The starting design was an antibody Fv that sat against a largely helical patch of archaeal molybdopterin converting factor subunit 1. Its heavy chain (HC) made most of the contacts, with little involvement from the light chain (LC).

Target sequence: MLLKVKYFARFRELAGKGEEDFEVGDGINVLDLKKMILNDHPLLLSYESSMIVARNDNFARDEEYLRAGDEIDFFPPVSGG

Starting design: VH: QVQLKESGPGLVAPSQSLSITCTVSGFSLRVDNVNWVRQPPGKGLEWLGMIKYNGTELYNSALKSRLSISKDNSKSQVFLKMNSLHTDDTARYYCARDDRWKIDYWGQGTTLTVSS VL: DIQMTQSPASLSASVGETVTITCRASGNVDNLLAWYQQKQGKSPQLLVYYADRLADGVPSRFSGSGSGTQYSLKINSLQPEDFGSYYCQHESSTSVTFGGGTKLEIK

Structure prediction before any mutation:
Amino acid sequence: MLLKVKYFARFRELAGKGEEDFEVGDGINVLDLKKMILNDHPLLLSYESSMIVARNDNFARDEEYLRAGDEIDFFPPVSGG
Amino acid sequence: QVQLKESGPGLVAPSQSLSITCTVSGFSLRVDNVNWVRQPPGKGLEWLGMIKYNGTELYNSALKSRLSISKDNSKSQVFLKMNSLHTDDTARYYCARDDRWKIDYWGQGTTLTVSS
Amino acid sequence: DIQMTQSPASLSASVGETVTITCRASGNVDNLLAWYQQKQGKSPQLLVYYADRLADGVPSRFSGSGSGTQYSLKINSLQPEDFGSYYCQHESSTSVTFGGGTKLEIK
């Protein structure tokens, strides 16, 4: 299935791109995608536990299964600064 | 529980080819990467290559011309092929899971002896 | 490719002693450095990843430290089960490199 992945704020610099298409197998959840993203973009490793993930503009939990055509957005942690 | 197990021919003649199968369980080859690493008797660890979750293949540059790594996600198997064997290729061959830039689980390894 | 120079190549120590093994990279590895233990006749096992993070189940007497090109594995209060070989390892986008190893022997 094909997903659209987008990187926001500093994550665009750390990933070296603002978005990319991801082709993944069926039965993949948000946690699995986070692992793939971290495997592709090592500069994001320090944010693994603090990154915010949205699926189709809603906060996404690790256990949520992905569907074809989903947009998955990755944000750095919220800060006051 | 994460497990990897290597299966190979044991003994092969020089100039022939090696084929080793790594069978994995407890994780998905669609999500995690797998490395191949070898260790000659009494010597250190030498990385051979990696196949990533998306099928991308990386190889030790010194050995690349002789190596081929492939996988079958549905069978949970990763394959190592090495051509033109030398006696110097005698070693224990390991497959090992790669996840988030670390190798966290190793198989028990299988010994290859290259001898005439 | 990054080269990993590990020292010492061998080390003798007594139970209860504290030892330090070092690993020097030919370039900045950005803390993508791991340490492995390999007991005689066994597969390697992950001890430390990301330079200073202990793998699950690893005793706290093991610790990793370092940054840039210089990294260390420290073993406090050596136990009989700690004797064996130790390897550092770096992973880049194109390759994986192991250090030459350190054989830790009982004195």

Numbering runs sequentially along each chain, not by an antibody scheme. HC Val31 in CDR-H1 and HC Tyr53 in CDR-H2 packed around target Met36, while HC Asp32 and Asp99 formed salt bridges with target Lys35. In CDR-H3, HC Arg100 and Trp101 lay along the target between Lys35 and Glu48, and LC Tyr50 rested on target Leu45. Every structure and binding outcome here was computed, not measured.

## Variant 1: HC D99A

This substitution removed the CDR-H3 carboxylate that paired with target Lys35. Predicted affinity rose, and the variant became the parent. HC Ala99 only grazed target Asn39, but its neighbours rearranged: HC Asp32 left target Lys35 to hydrogen-bond with Asn39, which also gained a bond from the HC Val31 backbone and packing from HC Tyr53. The small side chain may have let the loops settle around target Asn39, outweighing the lost salt bridges.

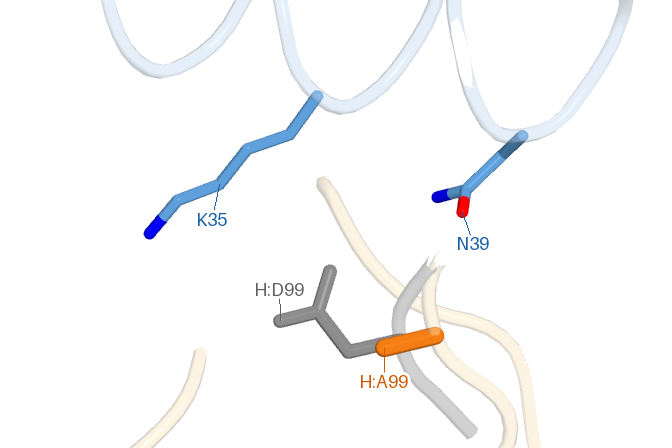
HC D99A near target Lys35 and Asn39, with the old side chain gray, the new one orange and target residues blue. Throughout, dashed lines are the polar contacts of just the one model drawn; the discussion ignores those that don't recur across predictions.

## Variant 2: HC D32N

HC Asp32, now hydrogen-bonded to target Asn39, was changed to its neutral amide. The variant ranked far lower. Asparagine scarcely contacted target Asn39 despite its similar size, suggesting that the bond depended on the carboxylate, a stronger acceptor.

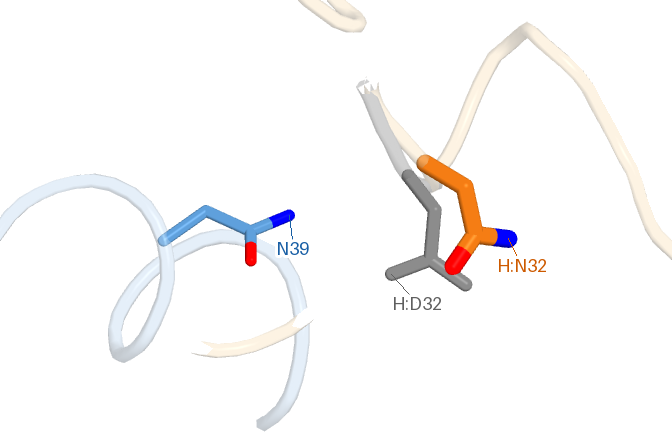
HC D32N beside target Asn39.

## Variant 3: HC V31I and Y53H

HC Val31 packed against target Asp32 and Lys35. HC Tyr53 touched target Phe22, Met36, Asn39 and Asp40, hydrogen-bonding to the last. Replacing both gave a better predicted binder, which became the parent.

HC Ile31 added packing with target Met36 and kept the backbone bond to Asn39. HC His53 gave up target Phe22 and Asn39 but retained Met36 and the Asp40 bond. Isoleucine's extra carbon plausibly improved the hydrophobic fit, though neither substitution was tested alone.

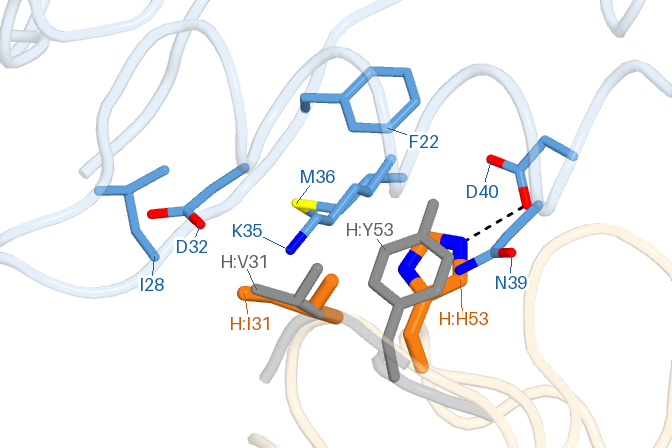
HC V31I and Y53H among target Phe22, Asp32, Lys35, Met36, Asn39 and Asp40.

## Variant 4: HC R100W

HC Arg100 lay across target Leu38 and Leu45, formed a salt bridge with Glu48 and bonded through its backbone to Asn39. With tryptophan, predicted affinity fell sharply. No reliable pose emerged, so it is only an inference that a rigid, neutral ring fitted poorly where a flexible cation had been.

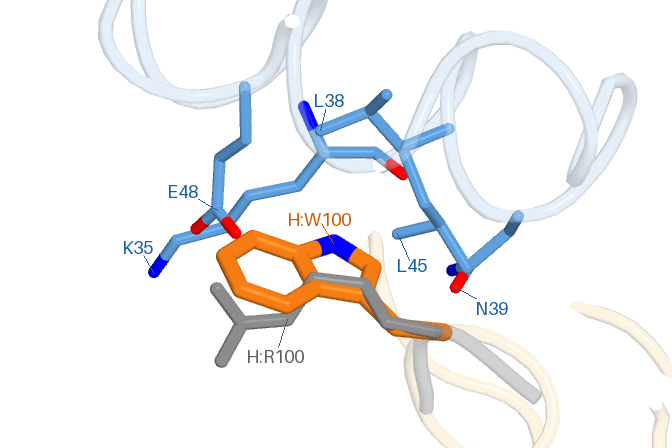
HC R100W with target Lys35, Leu38, Asn39, Leu45 and Glu48.

## Variant 5: HC R100S

Serine replaced the same arginine that spanned the target's two leucines and Glu48. The predicted effect was strongly negative. Only the backbone bond to target Asn39 survived, presumably because serine offers neither the reach for packing nor the charge for a salt bridge.

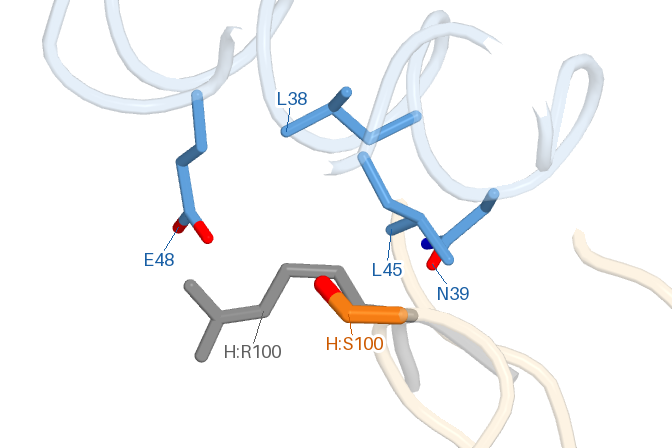
HC R100S with target Leu38, Asn39, Leu45 and Glu48.

## Variant 6: HC A99Y

HC Ala99, in marginal contact with target Asn39, became tyrosine. This was a much poorer predicted binder. The ring made no substantial contact. HC His53 picked up target Phe22, but HC Trp101 lost its bond to the target Leu38 backbone and its packing with Asn39 and Leu45. The added bulk probably displaced the tryptophan.

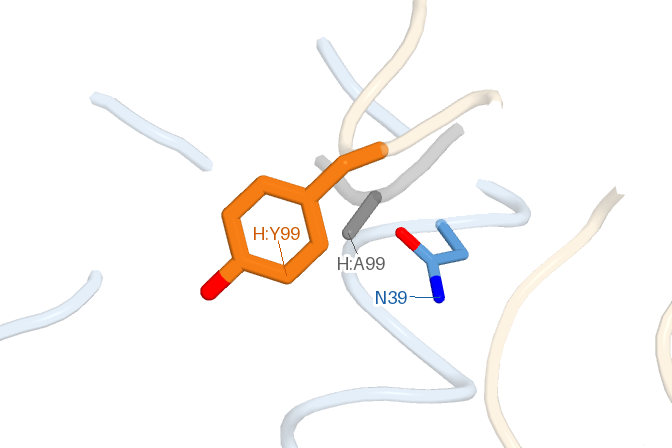
HC A99Y next to target Asn39.

## Variant 7: HC A99D and W101Y

Aspartate returned in place of HC Ala99, near target Asn39. Tyrosine replaced HC Trp101, which bonded to the backbone of target Leu38 and Asn39 and packed against Asn39, Pro42 and Leu45. The pair ranked far below the parent.

Tyrosine kept the packing without those bonds, and HC Asp99 did not recover its salt bridge. HC Ile31 also lost target Lys35, and HC Asp32 its bond to target Asn39. Losing the indole NH donor may have mattered, but either substitution could be responsible.

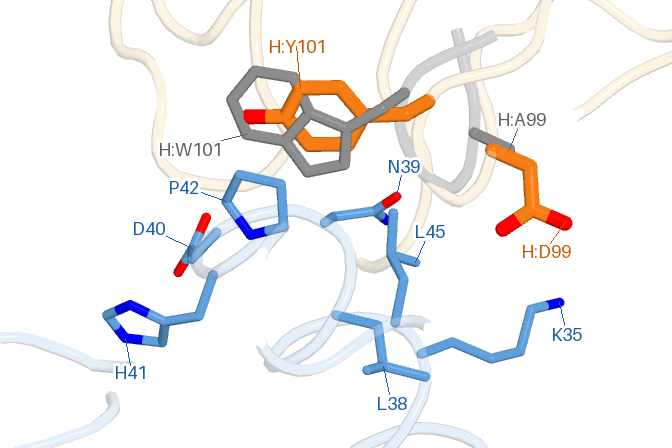
HC A99D and W101Y with target Lys35, Leu38, Asn39, Pro42 and Leu45.

## Variant 8: HC D32Y

Tyrosine took the place of HC Asp32, a hydrogen-bond partner of target Asn39. Predicted affinity dropped steeply. The complex could not be modelled with confidence; both the missing carboxylate and crowding are possible causes.

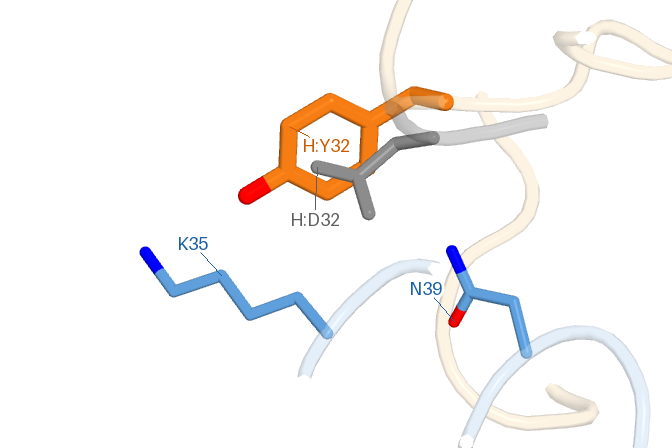
HC D32Y near target Lys35 and Asn39.

## Variant 9: HC D32G

Glycine removed the side chain that bonded to target Asn39 altogether. The variant ranked much lower, and its placement was uncertain. Since glycine adds no bulk, loss of the carboxylate looked a likelier common cause at this position than crowding.

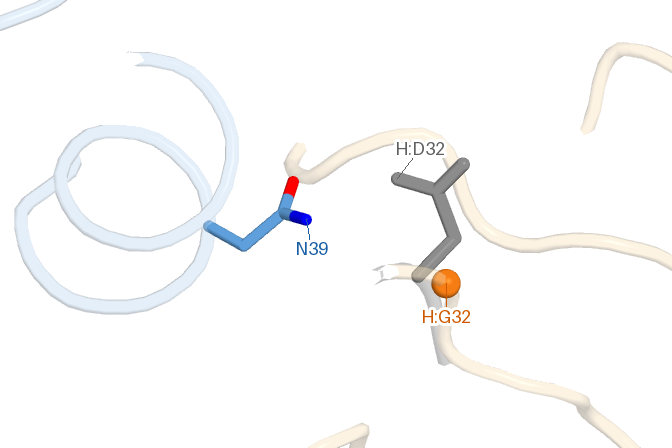
HC D32G laid onto the parent's pose, beside target Asn39.

## Variant 10: HC A99H

Histidine was tried at HC Ala99, which only brushed target Asn39. The predicted effect was large and negative. Histidine made similarly little contact, and HC Trp101 gained packing with target Asp40. The contacts do not explain the drop, although it fits a preference for a small residue here.

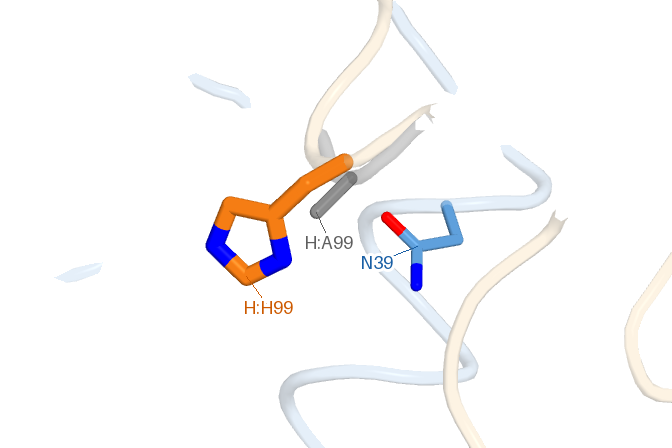
HC A99H next to target Asn39.

## Variant 11: HC H53N

HC His53 packed against target Met36 and Asp40 and hydrogen-bonded to the latter. Asparagine made a far poorer predicted binder. It merely skimmed target Met36 and Asn39, and the bond was gone. A polar ring, whether histidine or tyrosine, seemed to supply reach and surface that the short amide lacked.

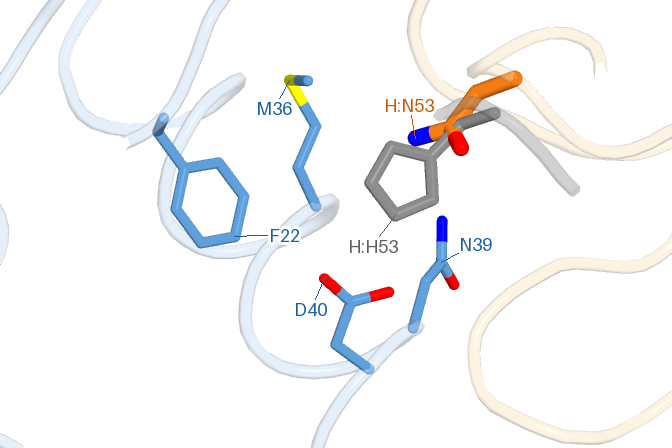
HC H53N with target Phe22, Met36, Asn39 and Asp40.

## Variant 12: HC W101V

Valine replaced the tryptophan that bonded to the target backbone and covered target Asn39, Pro42 and Leu45. Predicted affinity fell a long way. Valine retained only the Pro42 and Leu45 contacts, and HC Arg100 came away from target Leu45. Hydrophobic contact alone was apparently insufficient: like tyrosine, valine failed to reproduce the indole's hydrogen bonds.

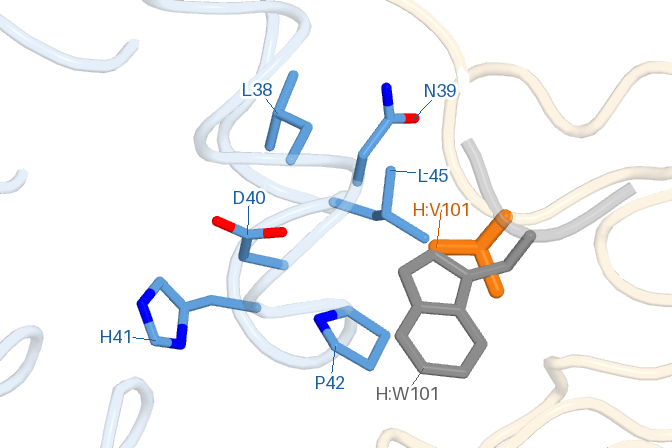
HC W101V with target Leu38, Asn39, Pro42 and Leu45.

## Variant 13: LC Y50V

In CDR-L2, valine replaced the tyrosine resting on target Leu45. The ranking was essentially unchanged, and the parent kept tyrosine. Valine hardly reached Leu45, while LC Leu32 gained contact with target Pro42. Either the ring contributed little or the new contact compensated.

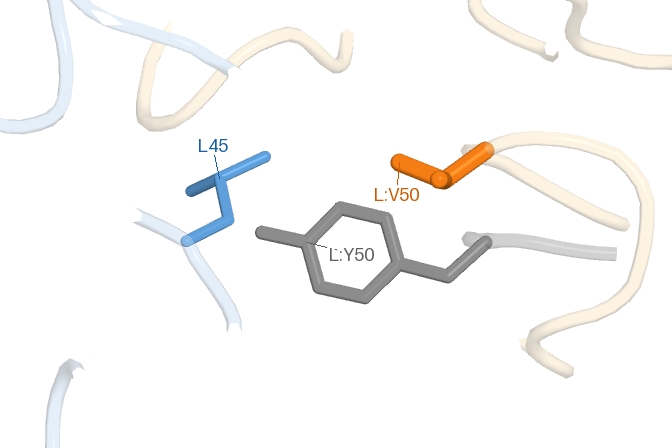
LC Y50V beside target Leu45.

## Variant 14: HC D32K

This substitution reversed the charge of the aspartate bonded to target Asn39. The variant ranked far lower and yielded no trustworthy pose. Lysine's charged amine cannot accept a hydrogen bond and might be repelled by target Lys35, again consistent with a need for aspartate.

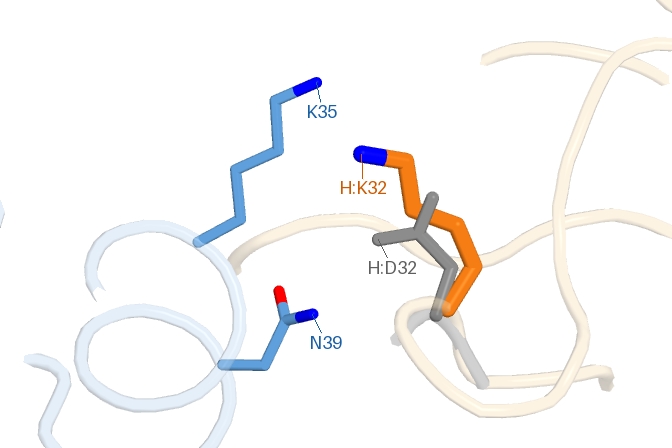
HC D32K laid onto the parent's pose, near target Lys35 and Asn39.

## Variant 15: HC R30Q

HC Arg30 in CDR-H1 made only glancing contact with target Gly25 and Met36. Glutamine had a positive predicted effect and was carried forward. It hydrogen-bonded to the backbone of target Gly25 and packed against Ile28. The shorter, neutral side chain apparently suited this target loop, extending the interface.

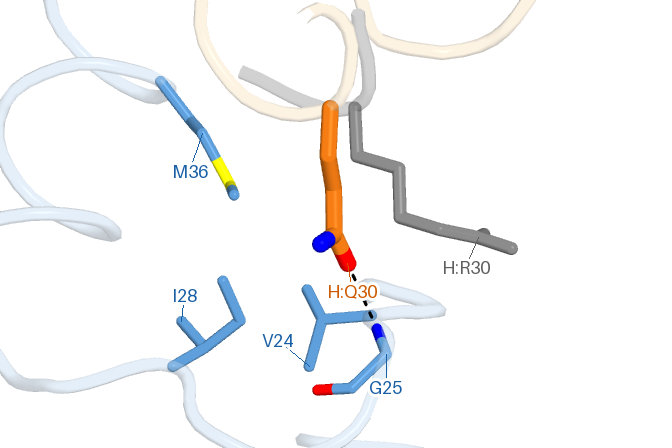
HC R30Q with target Val24, Gly25, Ile28 and Met36.

## Variant 16: HC Q30N and R100N

Asparagine replaced both HC Gln30, which engaged target Gly25 and Ile28, and HC Arg100, which engaged target Leu38, Asn39, Leu45 and Glu48. Predicted affinity fell greatly, leaving no dependable pose to inspect. The earlier losses at HC Arg100 make that substitution suspect, but the effect of Q30N could not be separated.

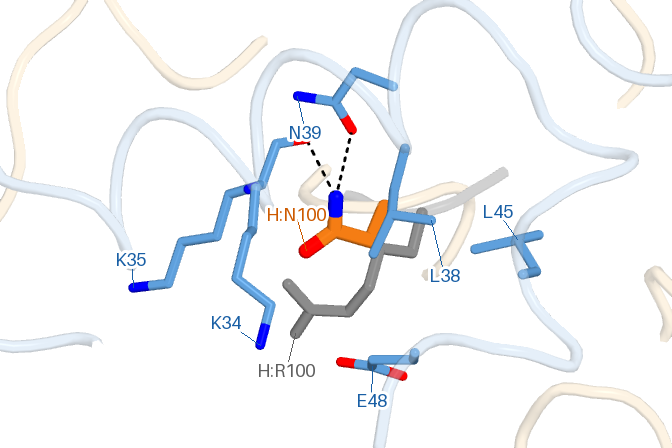
HC R100N with target Lys35, Leu38, Asn39, Leu45 and Glu48.

## The best design and its lessons

The best design was variant 15, carrying HC R30Q, V31I, Y53H and D99A. It ranked far above the start, and its interface was predicted with confidence.

Final design: VH: QVQLKESGPGLVAPSQSLSITCTVSGFSLQIDNVNWVRQPPGKGLEWLGMIKHNGTELYNSALKSRLSISKDNSKSQVFLKMNSLHTDDTARYYCARDARWKIDYWGQGTTLTVSS VL: DIQMTQSPASLSASVGETVTITCRASGNVDNLLAWYQQKQGKSPQLLVYYADRLADGVPSRFSGSGSGTQYSLKINSLQPEDFGSYYCQHESSTSVTFGGGTKLEIK

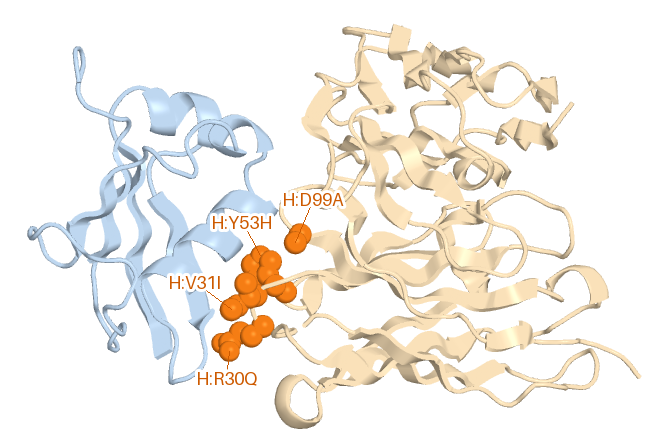
The final complex, with the target pale blue, the binder pale orange and side chains that differ from the start as orange spheres.

The predictions favor a binder that surrounds target Asn39 with hydrogen bonds, using aspartate at HC 32, tryptophan at HC 101 and the backbone of HC 31 and 100. They also favor arginine at HC 100, long enough to cross target Leu38 and Leu45 and pair with Glu48. Around target Met36 and Asp40, the preferred combination is isoleucine at HC 31 with a hydrogen-bonding ring at HC 53, while glutamine at HC 30 engages the target's Gly25 loop. LC 50 appears more forgiving, at least of valine.

They disfavor replacing HC Asp32, Arg100 or Trp101, shortening HC 53 to asparagine, or enlarging HC 99 beyond alanine, even to gain a salt bridge with target Lys35.